A binder for this site on the Brevundimonas DUF4258 domain-containing protein faced a surface of mixed chemistry. Acidic side chains, nonpolar patches and exposed backbone groups lay close together, and any polar group stripped of water on binding would need a new partner to offset the cost.

Target sequence: MDLQMTTHAVTRASQRGVPHDLIADLLTYADLETNVGGGCVALSMSRRRLADRDLRPTVGRNIDRLRNLTVVCDAGDGSIVTVLHQEGARGRRYHRA

Starting minibinder, 94 residues: HLSPAEQARLDALKPLKDLVRQGRRTLAKIKDPKKYEKHRKIRMHRLKHVLSRAAKALAAKGDPEMVALLNAVIAIKDVDEFIREIAKFERENL

Backbone model:
């Protein structure tokens, strides 16, 4: 697998039922990079990006799941340190346009 | 007019072209140099992943020259060198 993930991130993805191909799609297509403290940056999809006509055919069914997915990366080495599948007010923090 | 091989190359490289363009737009909005530094390693990871997906697709299509170019860029460990080589790759191939 070409994804650079910590052991913690692998465990969290499994616990949350987030398949690696969904993480890979987020890594490829995310348009938001949000500083979240602790030397980390969150990757996520804005509402504008999710509405992009060219993206929907490319990612297919994954488009609906990308809406609520956040991938957190370490700035020091760029590795994925966790994945979040959040809804509601907390999730909106990472999905602002 | 593009040959089938040229079209396959463009299709495989489109996500790379999109990510590079997106990265430039994001960096243009970052006025604090410290925030820019935080994005560099993450961008390298994202771009290497996309390069790897493109190399895999083009290997299946029998394009060993492009696969070799992509793998050479993927192998770069130094982030400053990687950024320069991605810019060069974009100019020459995208």
């Amino acid at each position: 697998m070409d994804l650079q993930m910590t052991t913690h991130a692998v465990t969290r993805a499994s616990q949350r039922g987030v398949p690696h191909d969904l993480i890979a799609d987020l890594l490829t297509y995310a348009d938001l990079e949000t500083n979240v403290g602790g030397g980390c940056v969150a990757l996520s999809m804005s509402r504008r990006r999710l509405a992009d006509r060219d993206l929907r055919p490319t990612v297919g069914r994954n488009i609906d799941r990308l809406r609520n997915l956040t991938v957190v990366c370490d700035a020091g080495d760029g590795s994925i340190v966790t994945v979040l599948h959040q809804e509601g007010a907390r999730g909106r923090r990472y999905h602002r346009a | 007019h593009l040959s089938p091989a040229e079209q396959a190359r463009l299709d495989a490289l489109k996500p790379l072209k999109d990510l590079v363009r997106q990265g430039r737009r994001t960096l243009a909005k970052i006025k604090d140099p410290k925030k820019y530094e935080k994005h560099r390693k993450i961008r390298m990871h994202r771009l290497k992943h996309v390069l790897s997906r493109a190399a895999k697709a083009l290997a299946a299509k029998g394009d060993p020259e492009m696969v070799a170019l992509l793998n050479a860029v993927i192998a770069i460990k130094d982030v400053d060198e990687f950024i320069r080589e991605i810019a060069k790759f974009e100019r020459e191939n995208l």

All structures and binding changes described here were predicted by computation, and none was measured.

In the starting model, binder helix 2 supplied nearly the whole interface. Its H39, R43 and R46 surrounded target E33, while its I42 and H49 rested on nonpolar patches. At each step, a script made replacements in the best design so far, called the baseline. Residues belong to the binder unless identified as the target's.

## Step 1: A68R

A68, in helix 3, had no lasting contact with the target. The predicted effect of A68R on binding, judged against the starting design, was an improvement, and it was carried forward. R68 also stayed clear of the target, although K35, K38 and K41 gained contacts with target N35, G39 and A75, respectively. Any benefit was presumably indirect, and the contacts did not explain its origin.

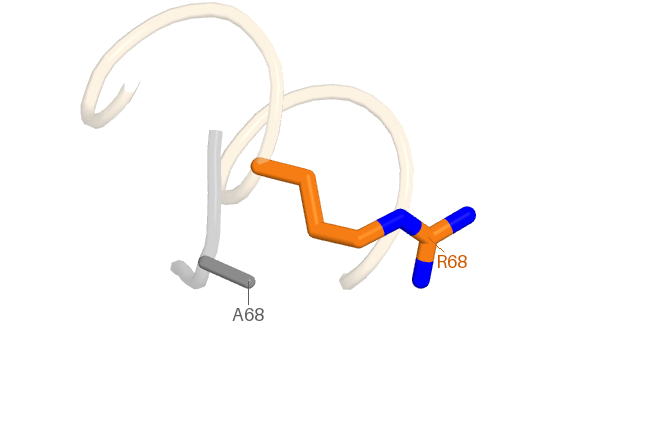
A68R, with the old side chain gray and the new one orange; target residues, blue in close-ups, were too distant to draw here. The close-ups each come from a single predicted structure, whose polar contacts are dashed; the text counts only contacts that most of the models share.

## Step 2: Q22A+K41S+R43E

Q22, in helix 1, hydrogen-bonded to the backbone of target A30 and touched target D31. In helix 2, K41 lay against target A75 and R43 formed a salt bridge with target E33. The variant was predicted to be a much worse binder and was discarded. S41 found a backbone hydrogen bond at target G76, but A22 lost contact and E43 put negative charge beside target E33. Repulsion was a plausible cause, though not an isolated one.

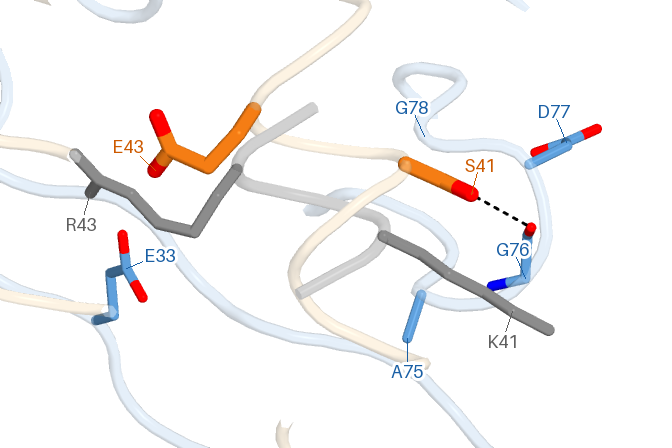
K41S and R43E with target E33, A75, G76, D77 and G78.

## Step 3: Q22E+K35L+V50I

Q22 engaged target A30 and D31, while K35 and V50, in helix 2, touched target N35 and T28, respectively. The prediction placed this combination below the baseline, which stood. E22 traded the glutamine's partners for target T28, Y29 and a salt bridge to target R49. L35 lost target N35, and I50 stayed on target T28. The new ion pair apparently did not make up for the other changes.

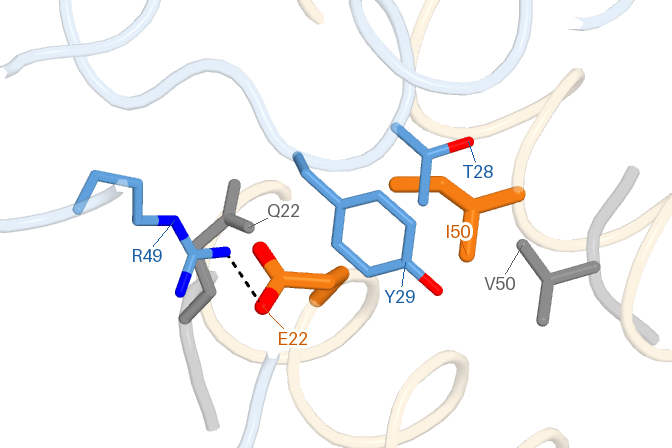
Q22E and V50I with target T28, Y29 and R49, the old binder superimposed on the new pose.

## Step 4: H45N

H45, in helix 2, rested on target loop residues D77 and G78 and hydrogen-bonded to the latter's backbone. Relative to the baseline, H45N sharply lowered predicted affinity and was dropped. N45 kept only the packing against target G78. Although polar, asparagine probably lacked the reach and ring surface with which histidine met this loop.

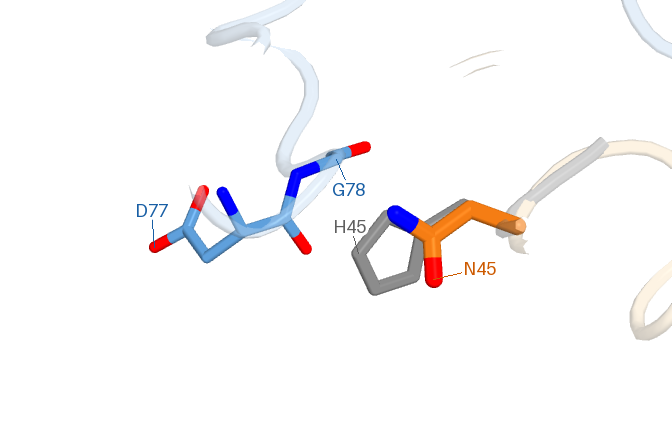
H45N with target D77 and G78.

## Step 5: R46F

R46, in helix 2, formed a salt bridge with target E33, hydrogen-bonded to the backbone of target L27 and A30, and packed against target A30 and L43. In comparison to the baseline, the binder carrying R46F showed a large loss of predicted affinity and was rejected. It could not be placed reliably on the target. Phenylalanine offers neither charge nor side-chain hydrogen-bond donors, which likely accounted for the loss.

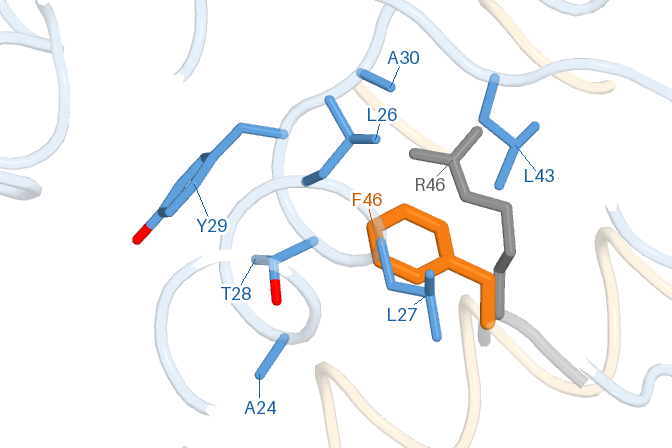
R46F superimposed on the earlier pose, with target residues including L27, A30 and L43.

## Step 6: Q22K

Q22 touched target D31 and bonded to the backbone of target A30. The computed effect of Q22K on binding was a large reduction, so the baseline was retained. K22 still touched target D31 but made no salt bridge, and the backbone bond disappeared, as did the helix 2 contacts gained in step 1. These losses may together have loosened the fit.

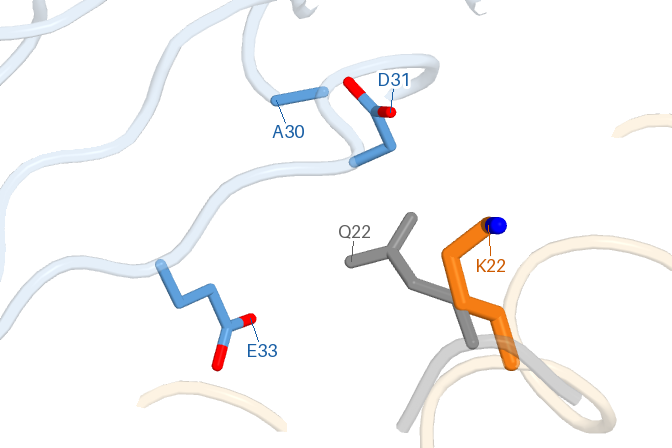
Q22K with target A30, D31 and E33.

## Step 7: K48I

K48, in helix 2, lay against target M1. K48I was modelled as a much worse binder and was not kept. I48 made no steady contact, and the binder shifted, bringing L19 onto target Y29 while Q22 left target D31 and K35 left target N35. The long lysine may have helped set the binder's orientation, but its local contact hardly explained so large an effect.

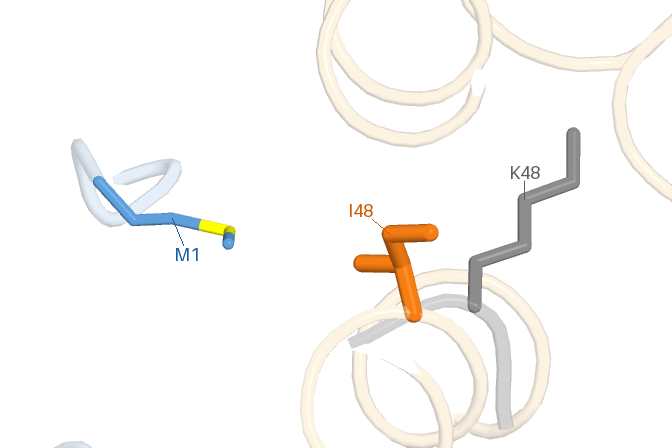
K48I with target M1.

## Step 8: K35S+K38L+R46S

Along helix 2, K35 touched target N35, K38 touched target G39 and A75, and R46 linked target E33 to the target backbone at L27 and A30. The calculation placed this variant far below the baseline, and it was set aside. No dependable binding geometry emerged. Serine was probably too short to replace the arginine's bonds, though the other replacements could also have contributed.

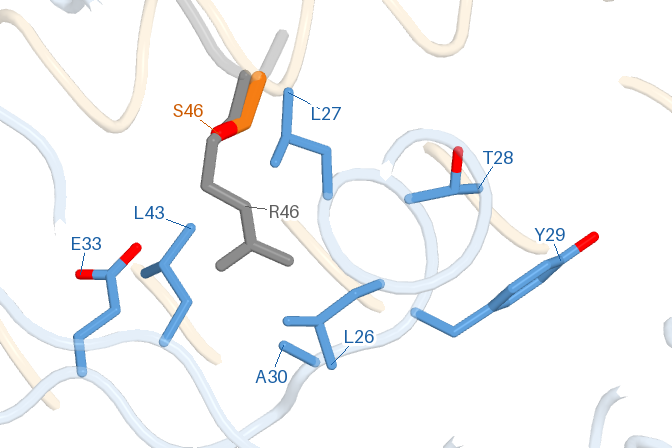
R46S superimposed on the earlier pose, with target residues including L27, A30 and E33.

## Step 9: K35G+H39R+H45T

K35 touched target N35, H39 hydrogen-bonded to target E33 and lay against target V41, and H45 engaged target D77 and G78. These helix 2 replacements greatly lowered predicted affinity, leaving the baseline unchanged. R39 gained a salt bridge to target E33 and a hydrogen bond to target N35, but G35 lost contact and T45 only grazed the target. Weaker loop contact, as in step 4, and glycine's low helix propensity may have outweighed the new bonds.

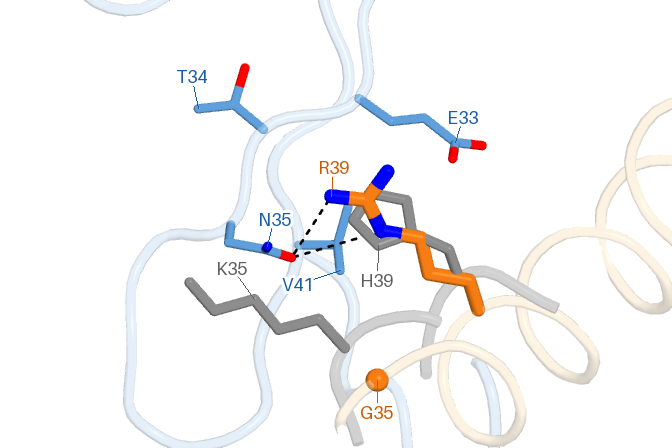
H39R and K35G with target E33, T34, N35 and V41.

## Step 10: K35I

K35 packed against N35 in a target strand. Compared with the baseline, the binder carrying K35I showed a gain in predicted affinity, and the replacement joined A68R. I35 kept that contact, while K38 gained packing and a backbone hydrogen bond at target C40, and P15 reached target T28. Isoleucine's branching near the backbone may have seated this region better, since leucine had not held the contact in step 3, albeit alongside other replacements.

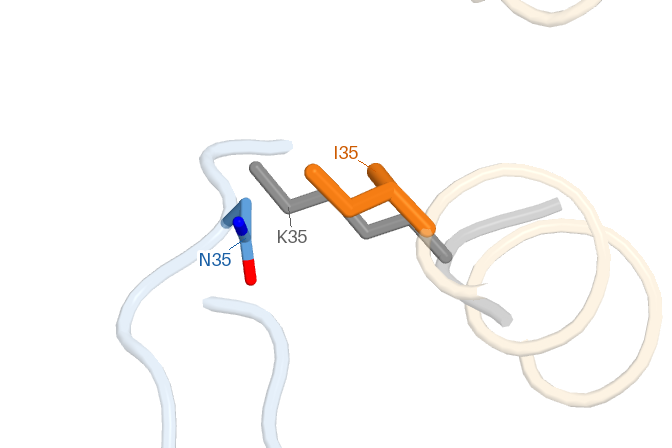
Binder K35I with target N35.

## Step 11: Q22M+I35S+S52F

In the updated baseline, Q22 touched only target D31 and I35 touched target N35. S52, in helix 2, lay against target M1 and hydrogen-bonded to its backbone. The predicted effect of the combination was a large reduction in binding, and it was discarded. The binder shifted, with M22 moving to target Y29 and R49, S35 losing contact, and F52 touching target M1 without the hydrogen bond. Any of these could have contributed.

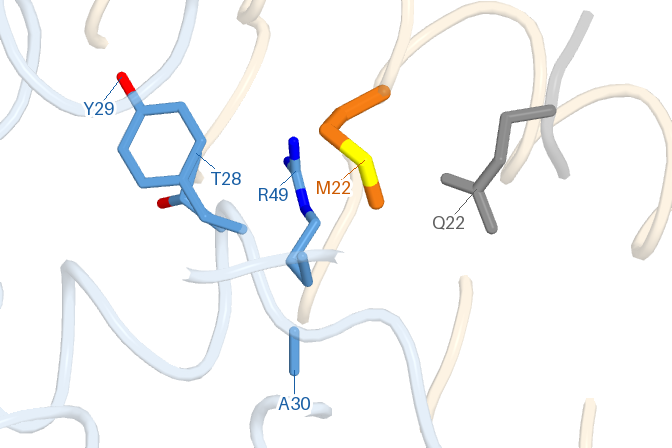
Q22M with target T28, Y29, A30 and R49, the old binder superimposed on the new pose.

## Step 12: R46S

R46 still paired with target E33, bonded to the backbone of target L27 and A30, and touched target L43. R46S alone was expected to bind much more weakly than the baseline and was rejected. The model gave no trustworthy placement. This replacement was thus damaging without its companions from step 8, presumably because a small neutral side chain could not span those partners.

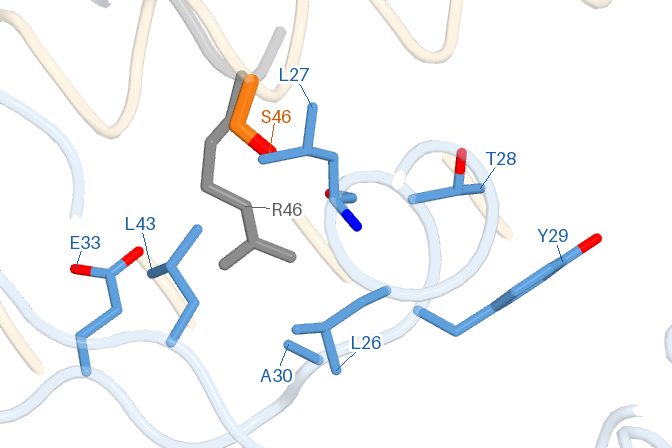
R46S superimposed on the earlier pose, with target residues including L27, A30, E33 and L43.

## Step 13: R46V

R46 combined packing at target A30 and L43 with its salt bridge and backbone bonds. Modelling placed R46V far below the baseline, which was kept. V46 touched target L27 but made none of the polar bonds. Elsewhere, D18 lost a salt bridge to target R49, and K38 lost hydrogen bonds to target N35 and C40. Nonpolar contact appeared to be a poor substitute for the arginine's network.

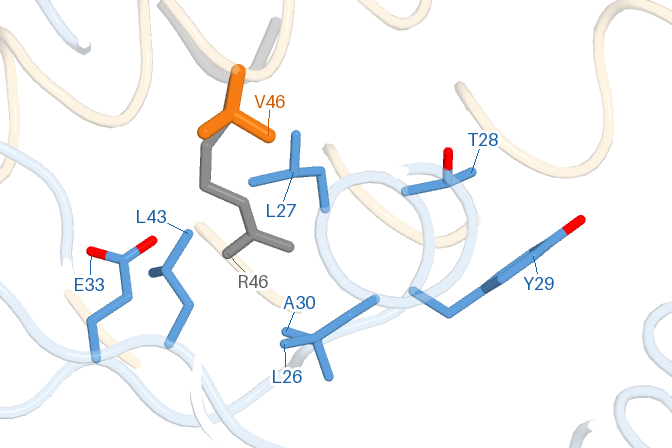
R46V with target residues including L27, A30, E33 and L43.

## Step 14: K41R+R46F+I74V

K41 rested on target A75, R46 joined target L27, A30 and E33, and I74, in helix 3, just brushed target M1. Relative to the baseline, these replacements strongly lowered computed affinity and were dropped. The binding geometry was too uncertain to assign contacts. Given step 5, R46F was probably sufficient for the loss, leaving the effects of the other two unknown.

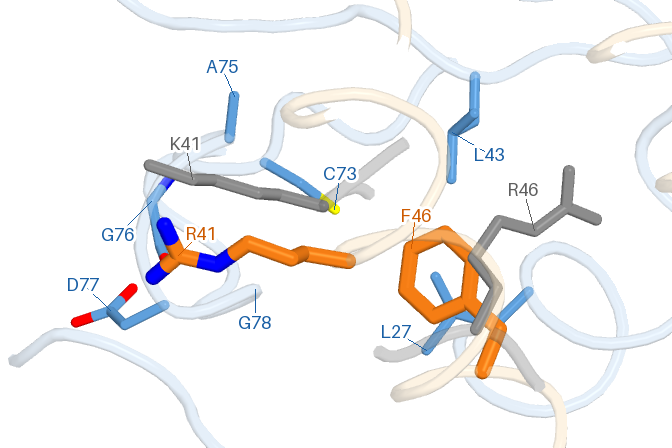
R46F and K41R with target residues including L27, L43, A75 and G76.

## Step 15: L10K+Q22R+H49F

In helix 1, L10 had no persistent target contact and Q22 touched target D31. H49, in helix 2, packed against target A24, L27 and T28, hydrogen-bonding to target T28 and the backbone of target A24. The binder carrying these replacements showed a gain in predicted affinity and became the baseline.

F49 gave up the hydrogen bonds and covered target L3, A24 and L27, while R53 gained contact with target A24. R22 touched target D31 and R49, despite the latter's like charge, and K10 stayed off the interface. A nonpolar ring on a nonpolar patch was a plausible benefit, but no replacement was tested alone.

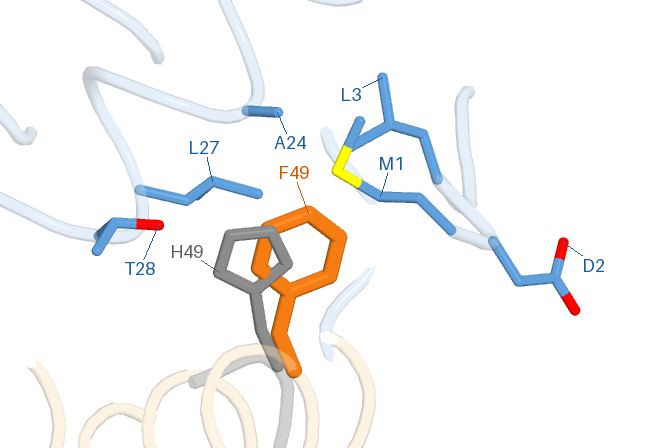
H49F with target residues including L3, A24, L27 and T28.

## Step 16: K38G+I42F+R46M

K38 hydrogen-bonded to target N35 and the backbone of target C40, I42 sat on target V41, C73 and A75, and R46 held target L27, A30 and E33. The modelled effect on binding, judged against the baseline, was a large reduction, and the variant was discarded. F42 added contact with target L43 and a bond between backbones at target A75. However, G38 scarcely reached the target, and M46 only packed against target L27 and L43. Extra packing apparently could not repay the lost polar bonds.

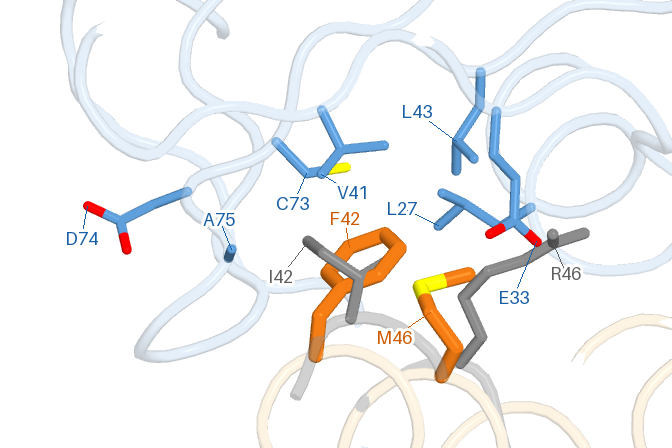
I42F and R46M with target residues including L27, E33, V41, L43 and A75.

## Step 17: K38R+R46K+F49L

K38 bonded to target N35 and C40, R46 bonded to target L27, A30 and E33, and F49 covered target L3, A24 and L27. The prediction placed the combination far below the baseline, and it was not adopted. K46 kept the salt bridge and the bond to target A30 but lost that to target L27. R38 lost target C40, while L49 retained its patch and added target M1. Lysine may have been unable to match arginine's spread of hydrogen-bond donors, although the three effects were not separated.

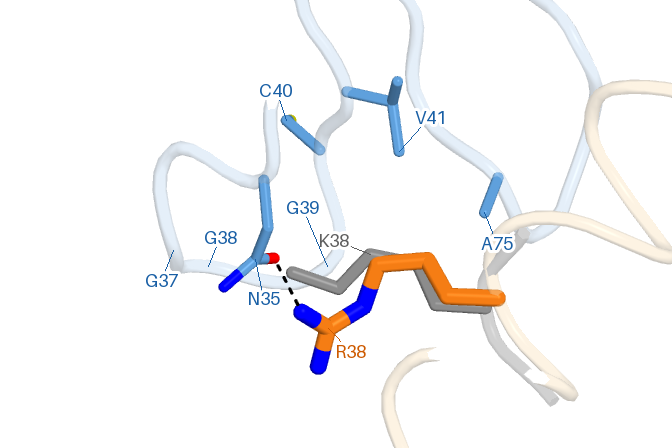
K38R with target residues including N35, G39, C40, V41 and A75.

## The resulting design

The best design came from step 15 and carried L10K+Q22R+K35I+H49F+A68R. It was predicted to bind far better than the start, with a confidently modelled interface.

Final sequence: HLSPAEQARKDALKPLKDLVRRGRRTLAKIKDPKIYEKHRKIRMHRLKFVLSRAAKALAAKGDPEMVRLLNAVIAIKDVDEFIREIAKFERENL

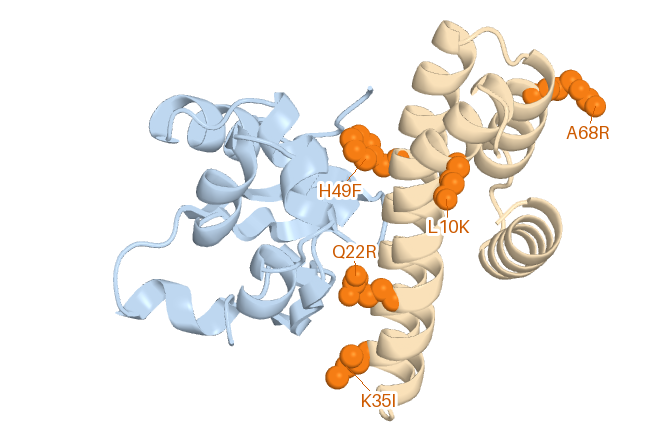
The final complex, with the target pale blue, the binder pale orange and side chains differing from the start as orange spheres.

The predictions favored an interface carried by helix 2 and centered on arginine at position 46, where one side chain could join target E33 to the target backbone at L27 and A30. They preferred histidine to asparagine at 45, lysine to isoleucine at 48, and isoleucine to lysine at 35. Arginine at 68 helped for no evident structural reason.

Support for other positions came from contacts or combined replacements only. It pointed to nonpolar side chains at 42 and 49, hydrogen-bond donors at 38 and 39, and positive charge at 43 and 53, facing target E33 and D25, respectively. Position 22 followed no simple charge rule, since lysine alone fared badly and arginine accompanied a gain.

Above all, the predictions argued against replacing R46. They also disfavored shortening H45 and, less directly, placing an acid beside target E33. Added nonpolar surface appeared to suit the patch at target L3, A24 and L27, provided the polar network around target E33 remained intact.